The target is RC0042, an SCO2-like protein from Rickettsia conorii, or possibly one domain of it. The site lies mostly on strands and loops, where aromatic side chains mix with polar and charged ones.

Target sequence: MRNNKNQMYIIKIFIALAMITGIIFLCLLYSSLTPSKLKIGVKTSNMDDSPKIKFTLIDQEGKKFDSTHLQGHLSLIYFGTTYSLYDNQTLKRVEDIIKILKKENILVQVVFITLDSEHDTSEVLKKYLEKIDDNFIGLTGRVEDIEQLADQFKVFFYTSKIFDVKTNKYELQHSNFVYLISSQGKFLKHYYLGLPKNG

Starting minibinder, 85 residues: SEEERQEEIFDKVSEIFDNPEKQLKNKDDPDDVELFSAYVSDLIMQLDPGRRRRAIDQLRAKRDLIGPASVAEIERRVREAEAEE

Predicted structure:
């Protein structure tokens, strides 16, 4: 009798609900992860009319990463910072989701893009992502390039002018969406992940 | 100070409502409405109850500029978040 309710069914139900939300939106709009029939047979005006995403940034290995690196991959893109507790929790939830999707032969490339490239250098991103999933791609670069990419995703953010003594940083406010990008580098869908109940 | 932080967030929300086209490109597009409304609602929920009500009053006063869909969605998101507090 050692594992009755301690299989963490409540945690698995929470992860499954987050995954079902993502899969339901994927299936309802695209059914895109096994796409041959559905992408051919499903007309999506957003895919045909969506502008391709264009950028050039630097990954956590210090290598150039541009929008052509999205081609051939279903990509899940998230914008945040390495020092935000919320962003860290969000990436851990994403990691759980992609592991479940992988069991279903659904391969997703996860791309974390910093909104604070002055703090989040390639080296910082590498150490950060190794603690979550070292297959995740972390992108940094010039402030202007980050701003231009965020604008393409309609990610809103600003840095507070008020120094936060608790975190020893100026707080960065940002949109809390995860973005699904097609293997052709086009927007498919965005998902609001919600506010953490624990703040 | 927390009072300064509250005032900065309130001023940011007011600035957004005075010039919403900077974030809300198409007030009739459901995706643009969702992206805008979630961001603004998250800012409003960081405000104390007094400033939050003033922000909602400003939102309603700017309904023609912001658009009815975004006003309704922000009010819905704030109401739901308040129920969970």
């Amino acid at each position: 009798m050692r594992n009755n309710k301690n299989q963490m069914y409540i945690i698995k139900i929470f992860i499954a609900l987050a995954m079902i939300t993502g899969i339901i939106f994927l299936c309802l709009l695209y059914s895109s992860l096994t796409p041959s029939k559905l992408k051919i047979g499903v007309k999506t005006s957003n895919m045909d009319d969506s502008p391709k995403i264009k950028f050039t940034l630097i990954d956590q290995e210090g290598k150039k990463f541009d929008s052509t690196h999205l081609q051939g991959h279903l990509s899940l893109i998230y914008f945040g910072t390495t020092y935000s507790l919320y962003d860290n929790q969000t990436l851990k939830r994403v990691e759980d989701i992609i592991k479940i999707l992988k069991k279903e032969n659904i391969l997703v490339q996860v791309v974390f893009i910093t909104l604070d490239s002055e703090h989040d250098t390639s080296e910082v991103l590498k150490k950060y992502l190794e603690k979550i999933d070292d297959n995740f791609i972390g992108l940094t670069g010039r402030v202007e390039d980050i701003e231009q990419l965020a604008d393409q995703f309609k990610v809103f953010f600003y840095t507070s002018k008020i120094f936060d003594v608790k975190t020893n940083k100026y707080e960065l406010q940002h949109s809390n969406f995860v973005y699904l990008i097609s293997s052709q580098g086009k927007f498919l869908k965005h998902y609001y992940l919600g506010l953490p109940k624990n703040g | 100070s927390e009072e300064e932080r509250q005032e900065e967030i309130f001023d940011k929300v007011s600035e957004i409502f005075d010039n919403p086209e900077k974030q809300l490109k198409n007030k009739d597009d459901p995706d643009d409405v969702e992206l805008f409304s979630a961001y603004v609602s998250d800012l409003i929920m960081q405000l104390d109850p007094g400033r939050r009500r003033r922000a909602i009053d400003q939102l309603r006063a700017k309904r023609d500029l912001i658009g009815p869909a975004s006003v309704a969605e922000i009010e819905r998101r704030v109401r739901e978040a308040e129920a969970e507090e």

At the start, the binder's first helix meets target Y158, S160, K161, I162 and E171, and a binder loop reaches target F156. The second helix lies across a surface that includes target K154, Q173, H174, N176, F177, H190 and Y192. All structures and outcomes here are computed rather than measured, so real binding may differ. Each trial alters the running best, initially the starting design.

## Trial 1: S1F

The S1F variant is predicted to bind the target about as well as the starting design. At the binder's tip, serine only grazes target I162, while phenylalanine rests against I162 and D164. Chain ends are often mobile, which may limit the value of this contact. S1 stays.

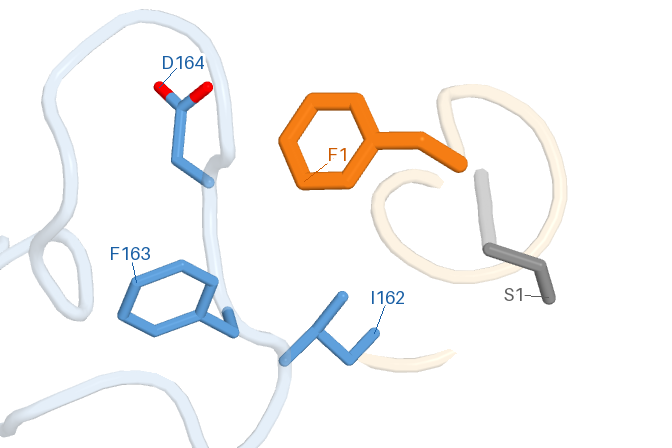
S1F, with the old side chain in gray, the new one in orange, and target I162, F163 and D164 in blue. These views use one predicted model apiece and draw its polar contacts as dashes; the text follows the consensus of the predictions, so the two can differ.

## Trial 2: L35Q

L35Q probably makes a weaker binder, by prediction. In the second helix, L35 lies against target K154, F177 and H190. Glutamine keeps the last two and hydrogen bonds to target Y179, but that may not repay the lost packing with K154. Leucine is retained.

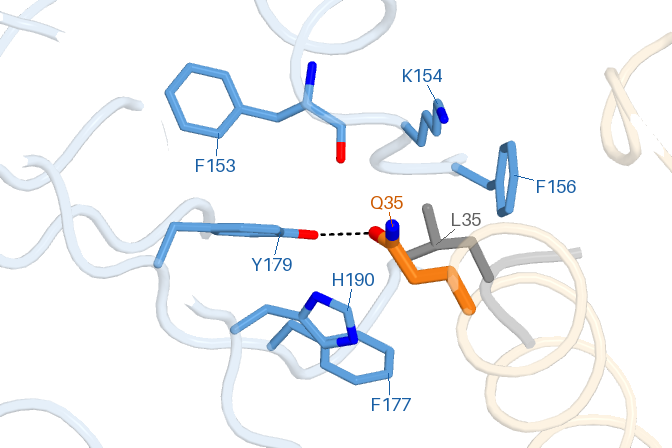
L35Q beside target K154, F177, Y179 and H190.

## Trial 3: Y39F

The Y39F form is expected to grip the target slightly more tightly. This second-helix tyrosine sits against target F156 and H174, and phenylalanine also meets Y158. Removing the hydroxyl plausibly lets the ring settle better among these aromatic neighbours. Y39F joins the running best.

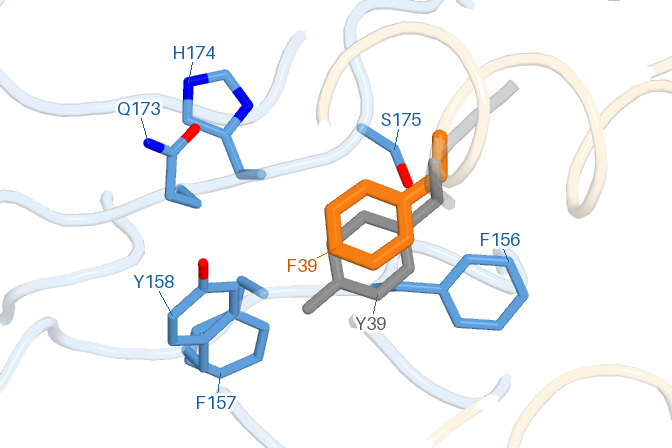
Y39F among target F156, Y158 and H174.

## Trial 4: D31V

It would seem that D31V lowers predicted affinity. The second-helix aspartate leans on target H190, whereas valine meets target M47. Binder E34 and A38 also leave target F177, and binder D42 loses its hydrogen bond to target N176, suggesting a less well seated helix. D31 stays.

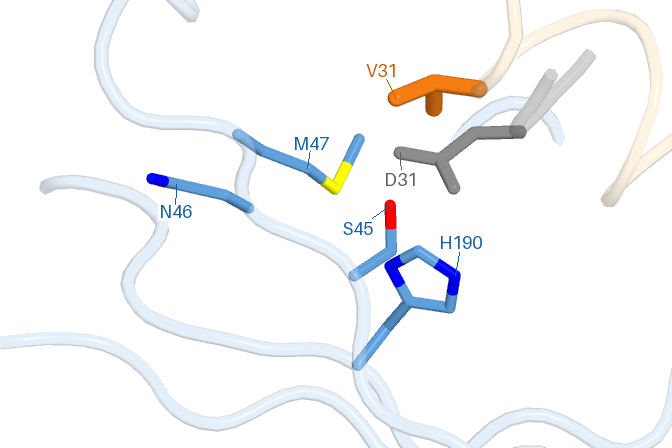
D31V with target M47 and H190.

## Trial 5: Q23L and E34D

The variant with Q23L and E34D is modelled to bind far worse. Loop position 23 still touches target F156. In the second helix, the shorter D34 keeps the hydrogen bond to target H190 but no longer reaches F177, and hydrogen bonds to target S160 and Y192 vanish elsewhere. Neither substitution can be blamed alone, and both are dropped.

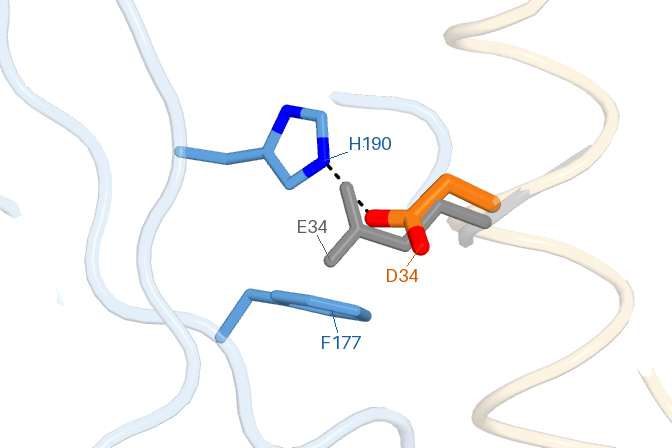
E34D next to target F177 and H190.

## Trial 6: K25N

K25N is predicted to give a slightly weaker binder. The loop lysine brushes target D151, while asparagine brushes K154 instead. Losing a positive charge near D151 may cost a little, despite new contacts from binder E84 to target Y9 and K12. K25 stays.

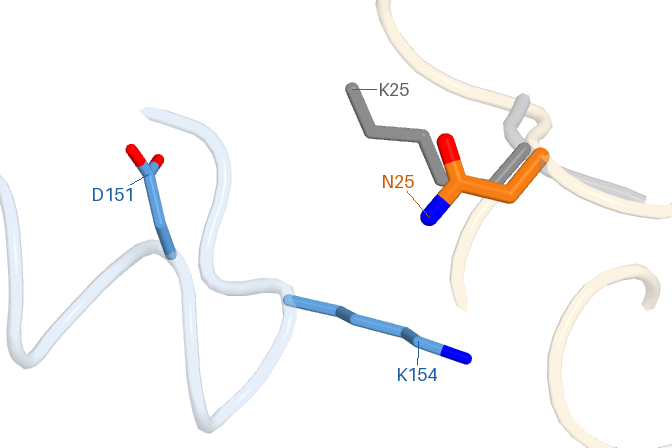
K25N near target D151 and K154.

## Trial 7: Q46H

The Q46H form is expected to hold the target less tightly. In the second helix, both side chains hydrogen bond to target Q173, and histidine adds packing there, so local contacts do not explain the loss. A shift of binder F39 from target Y158 to F157 may contribute. Q46 is kept.

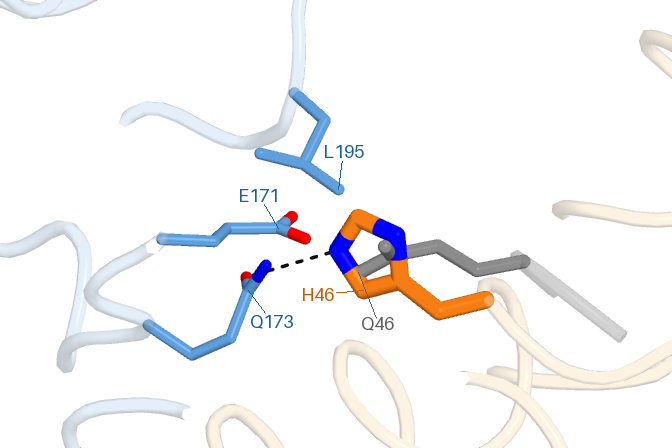
Q46H with target E171, Q173 and L195.

## Trial 8: D32Y

D32Y leaves computed affinity far lower. D32, in the second helix, forms a salt bridge with target K154 that neutral tyrosine cannot make. The binder adopts a different placement, with Y32 against target I100, L101 and E104. The charge pair may therefore help locate the helix, and D32 stays.

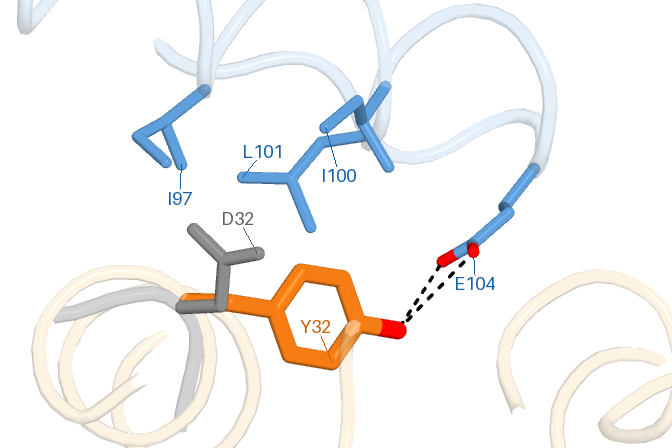
D32Y, with the old binder laid onto the new pose, near target I100, L101 and E104.

## Trial 9: R5D and L35R

The variant with R5D and L35R is predicted to bind far worse. R5D reverses the first-helix charge that pairs with target E171, while L35R puts a positive charge where leucine meets target K154, F177 and H190. Either could cause repulsion, but no reliable bound arrangement emerges to show it. Both are discarded.

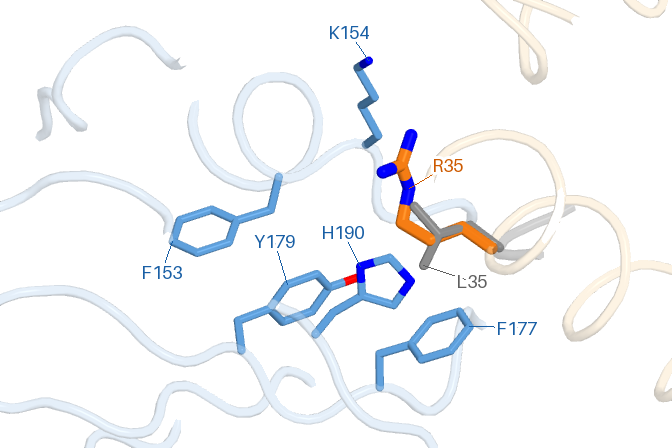
L35R with target K154, F177 and H190.

## Trial 10: E8V

E8V is expected to make a far weaker binder. From the first helix, glutamate lies along target S160, K161 and I162, hydrogen bonding to S160 and the K161 backbone. Valine keeps only the I162 contact. This stretch seems to need a longer side chain that accepts hydrogen bonds, and E8 remains.

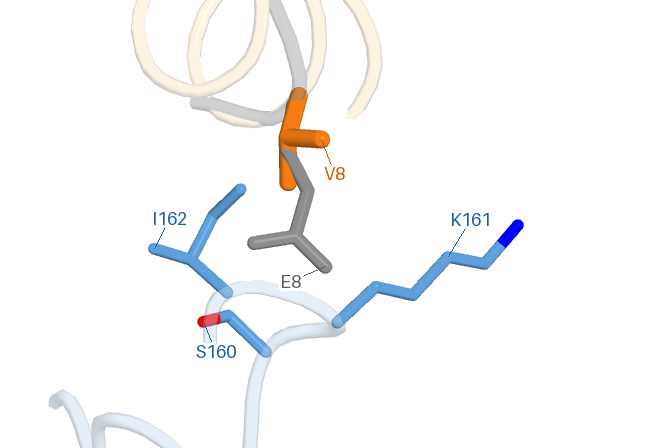
E8V beside target S160, K161 and I162.

## Trial 11: K12L

The K12L form is modelled to grip far less tightly. Both side chains reach target Y158 from the first helix, but with leucine, binder E8 engages Y158 and binder F39 loses it. Binder D42 also loses its bond to target N176. The damage may be indirect, so check the neighbours even when a contact survives. K12 stays.

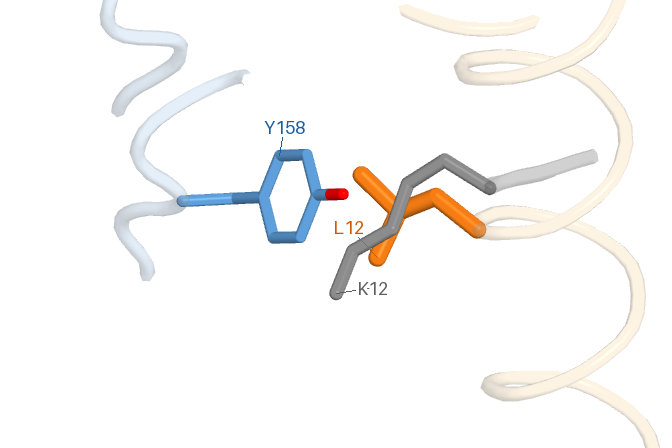
K12L against target Y158.

## Trial 12: K12L and Q23P

Together, K12L and Q23P leave predicted affinity far lower. The two positions still touch target Y158 and F156 respectively, but binder F39 again parts from Y158, and binder E34 from target F177. K12L alone causes a large predicted loss, so the proline's share is unknown. Neither is kept.

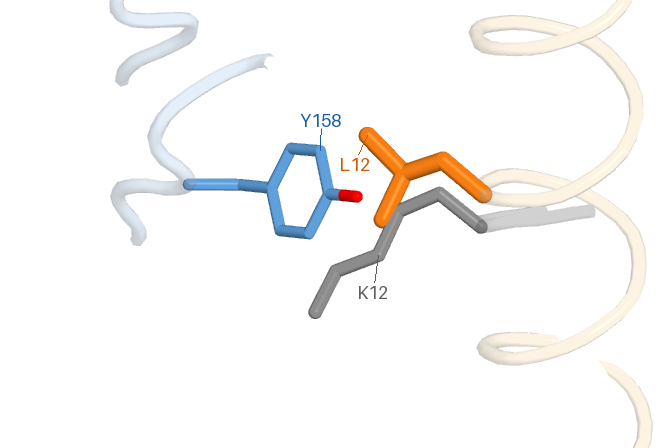
K12L in the double variant, with target Y158.

## Trial 13: L35K

The L35K variant is expected to bind about as well. Lysine retains leucine's packing with target K154, F177 and H190, plausibly through the hydrocarbon part of its chain. Elsewhere, new salt bridges to target D151 and K154 may offset contacts lost by binder E8, D31 and E34. The running best is unchanged.

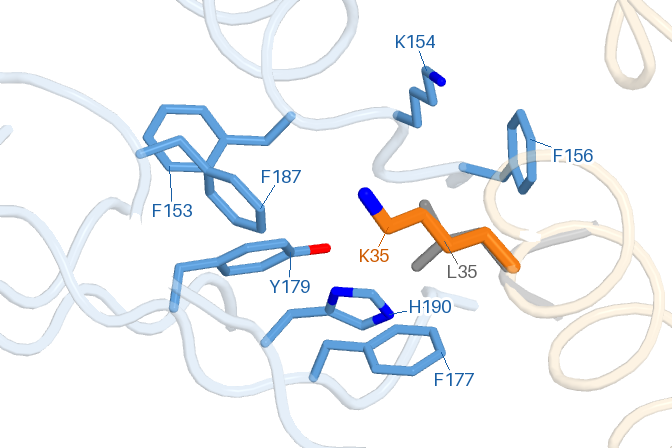
L35K among target K154, F177 and H190.

## Trial 14: K25R

K25R gives a roughly equal binder in the prediction. Arginine turns the loop's glancing contact with target D151 into a salt bridge, while binder D31 trades target H190 for N46 and M47. Surface salt bridges often gain little because water competes for the charges, which may apply here. K25 stays.

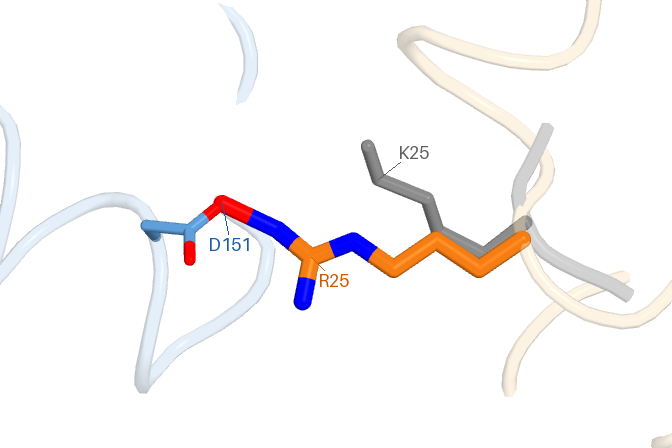
K25R next to target D151.

## Trial 15: F39M

The F39M form is predicted to hold the target far less tightly. Phenylalanine nests among target F156, Y158 and H174, but with methionine the binder cannot be placed reliably. Hydrophobicity alone seems insufficient here, perhaps because a flexible chain cannot replace a flat, rigid ring. F39 remains.

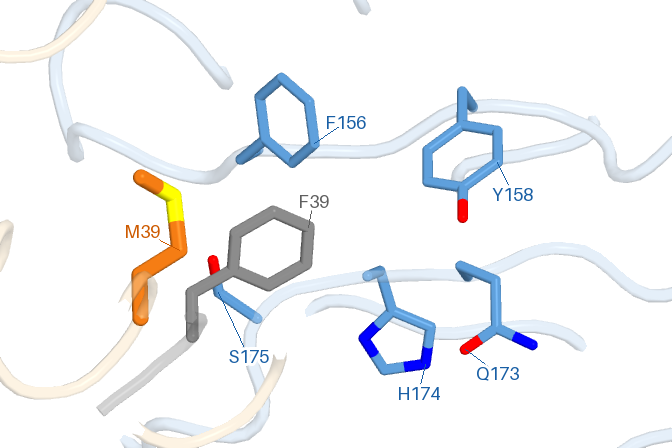
F39M with target F156, Y158 and H174.

## Trial 16: L35Y

It would seem that L35Y leaves computed affinity slightly higher. Tyrosine preserves leucine's contacts with target K154, F177 and H190, extends to F156 and Y179, and hydrogen bonds to H190. A ring with a polar tip appears to suit this mixed surface. L35Y is carried forward with Y39F.

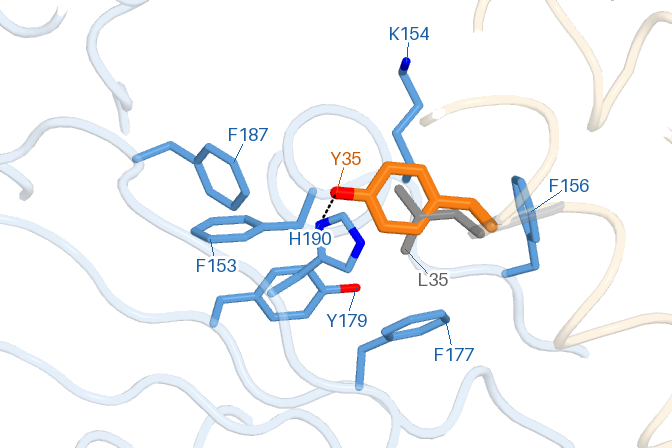
L35Y among target K154, F156, F177, Y179 and H190.

## Trial 17: K12I and Q46W

The variant with K12I and Q46W is modelled to bind far worse. It replaces the lysine resting on target Y158 and the glutamine hydrogen bonded to target Q173 with hydrophobic residues. No trustworthy complex results, so contacts cannot apportion the loss. Both are dropped.

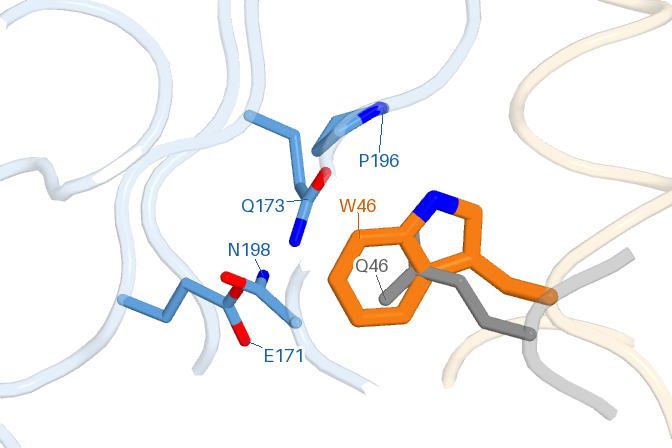
Q46W near target E171, Q173 and P196.

## Trial 18: E21G and Q23Y

E21G and Q23Y together are predicted to make a stronger binder. Loop position 21 has no stable target contact before or after, while Y23, like Q23, lies against target F156. Ring packing may improve, or glycine may relax the loop, but the effects cannot be separated. Both enter the running best.

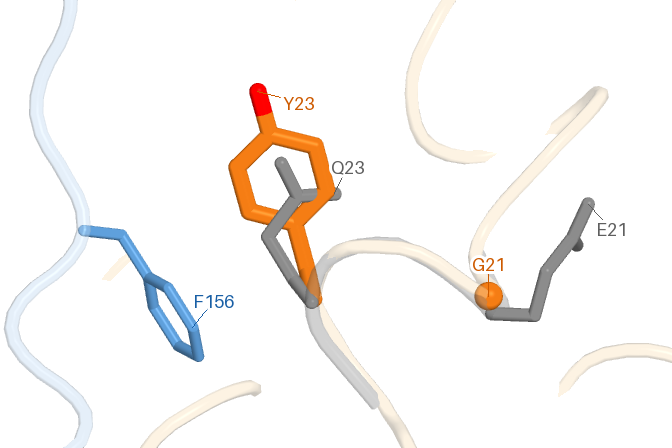
Q23Y and E21G with target F156.

## Trial 19: E8G and D42T

The form with E8G and D42T is expected to grip far less tightly. Glycine gives up glutamate's contacts with target S160, K161 and I162 for a backbone hydrogen bond to Y158. In the second helix, threonine meets target P196 instead of hydrogen bonding to N176 and Y192. The binder shifts, and its Q46 releases target Q173. Either substitution could contribute, and neither is kept.

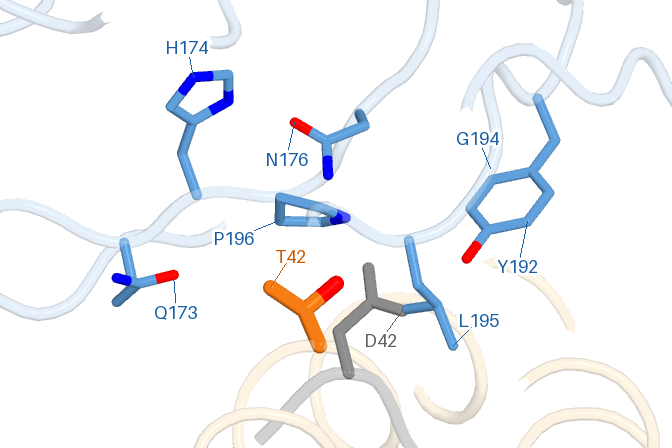
D42T with target N176, Y192 and P196.

## The final design

The overall best carries E21G, Q23Y, L35Y and Y39F. It is predicted to bind far better than the starting design, with a confidently modelled interface.

Final sequence: SEEERQEEIFDKVSEIFDNPGKYLKNKDDPDDVEYFSAFVSDLIMQLDPGRRRRAIDQLRAKRDLIGPASVAEIERRVREAEAEE

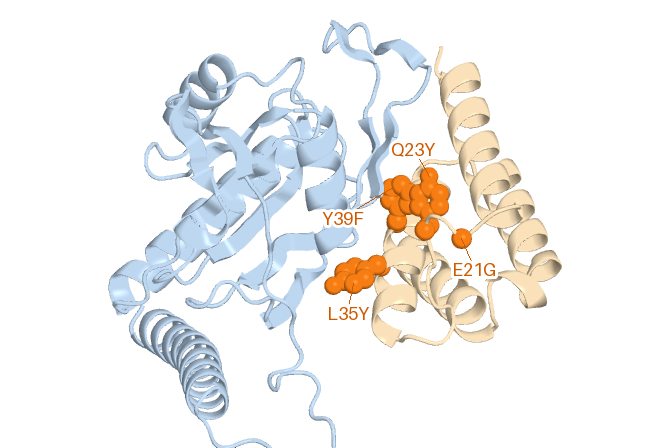
The final complex, with the target pale blue, the binder pale orange and the side chains changed from the start as orange spheres.

## What this target wants

The predictions favor rings against the target's aromatic surface. Binder position 39 does best with phenylalanine among target F156, Y158 and H174. Binder position 35 accepts leucine or lysine but slightly prefers tyrosine, which packs against target F177 and hydrogen bonds to H190. Binder Y23 beside target F156 is favored too, though the evidence covers only its pairing with G21.

Around these rings, the predictions favor keeping polar partners: binder E8 along target S160 to I162, binder K12 against target Y158, binder D32 paired with target K154, and binder Q46 bonded to target Q173. Binder R5, E34 and D42 also look worth preserving for their bonds to target E171, H190, and N176 and Y192 respectively, although each is changed only alongside another substitution. Binder A38 and L43 supply further packing and are untested.

The predictions argue against removing the ring at binder position 39 or putting the more hydrophobic residues tried at positions 8, 12, 31 and 32. They also show little reward for extra packing at the binder's tip or a salt bridge from position 25, so judge each new contact together with what the rest of the interface keeps.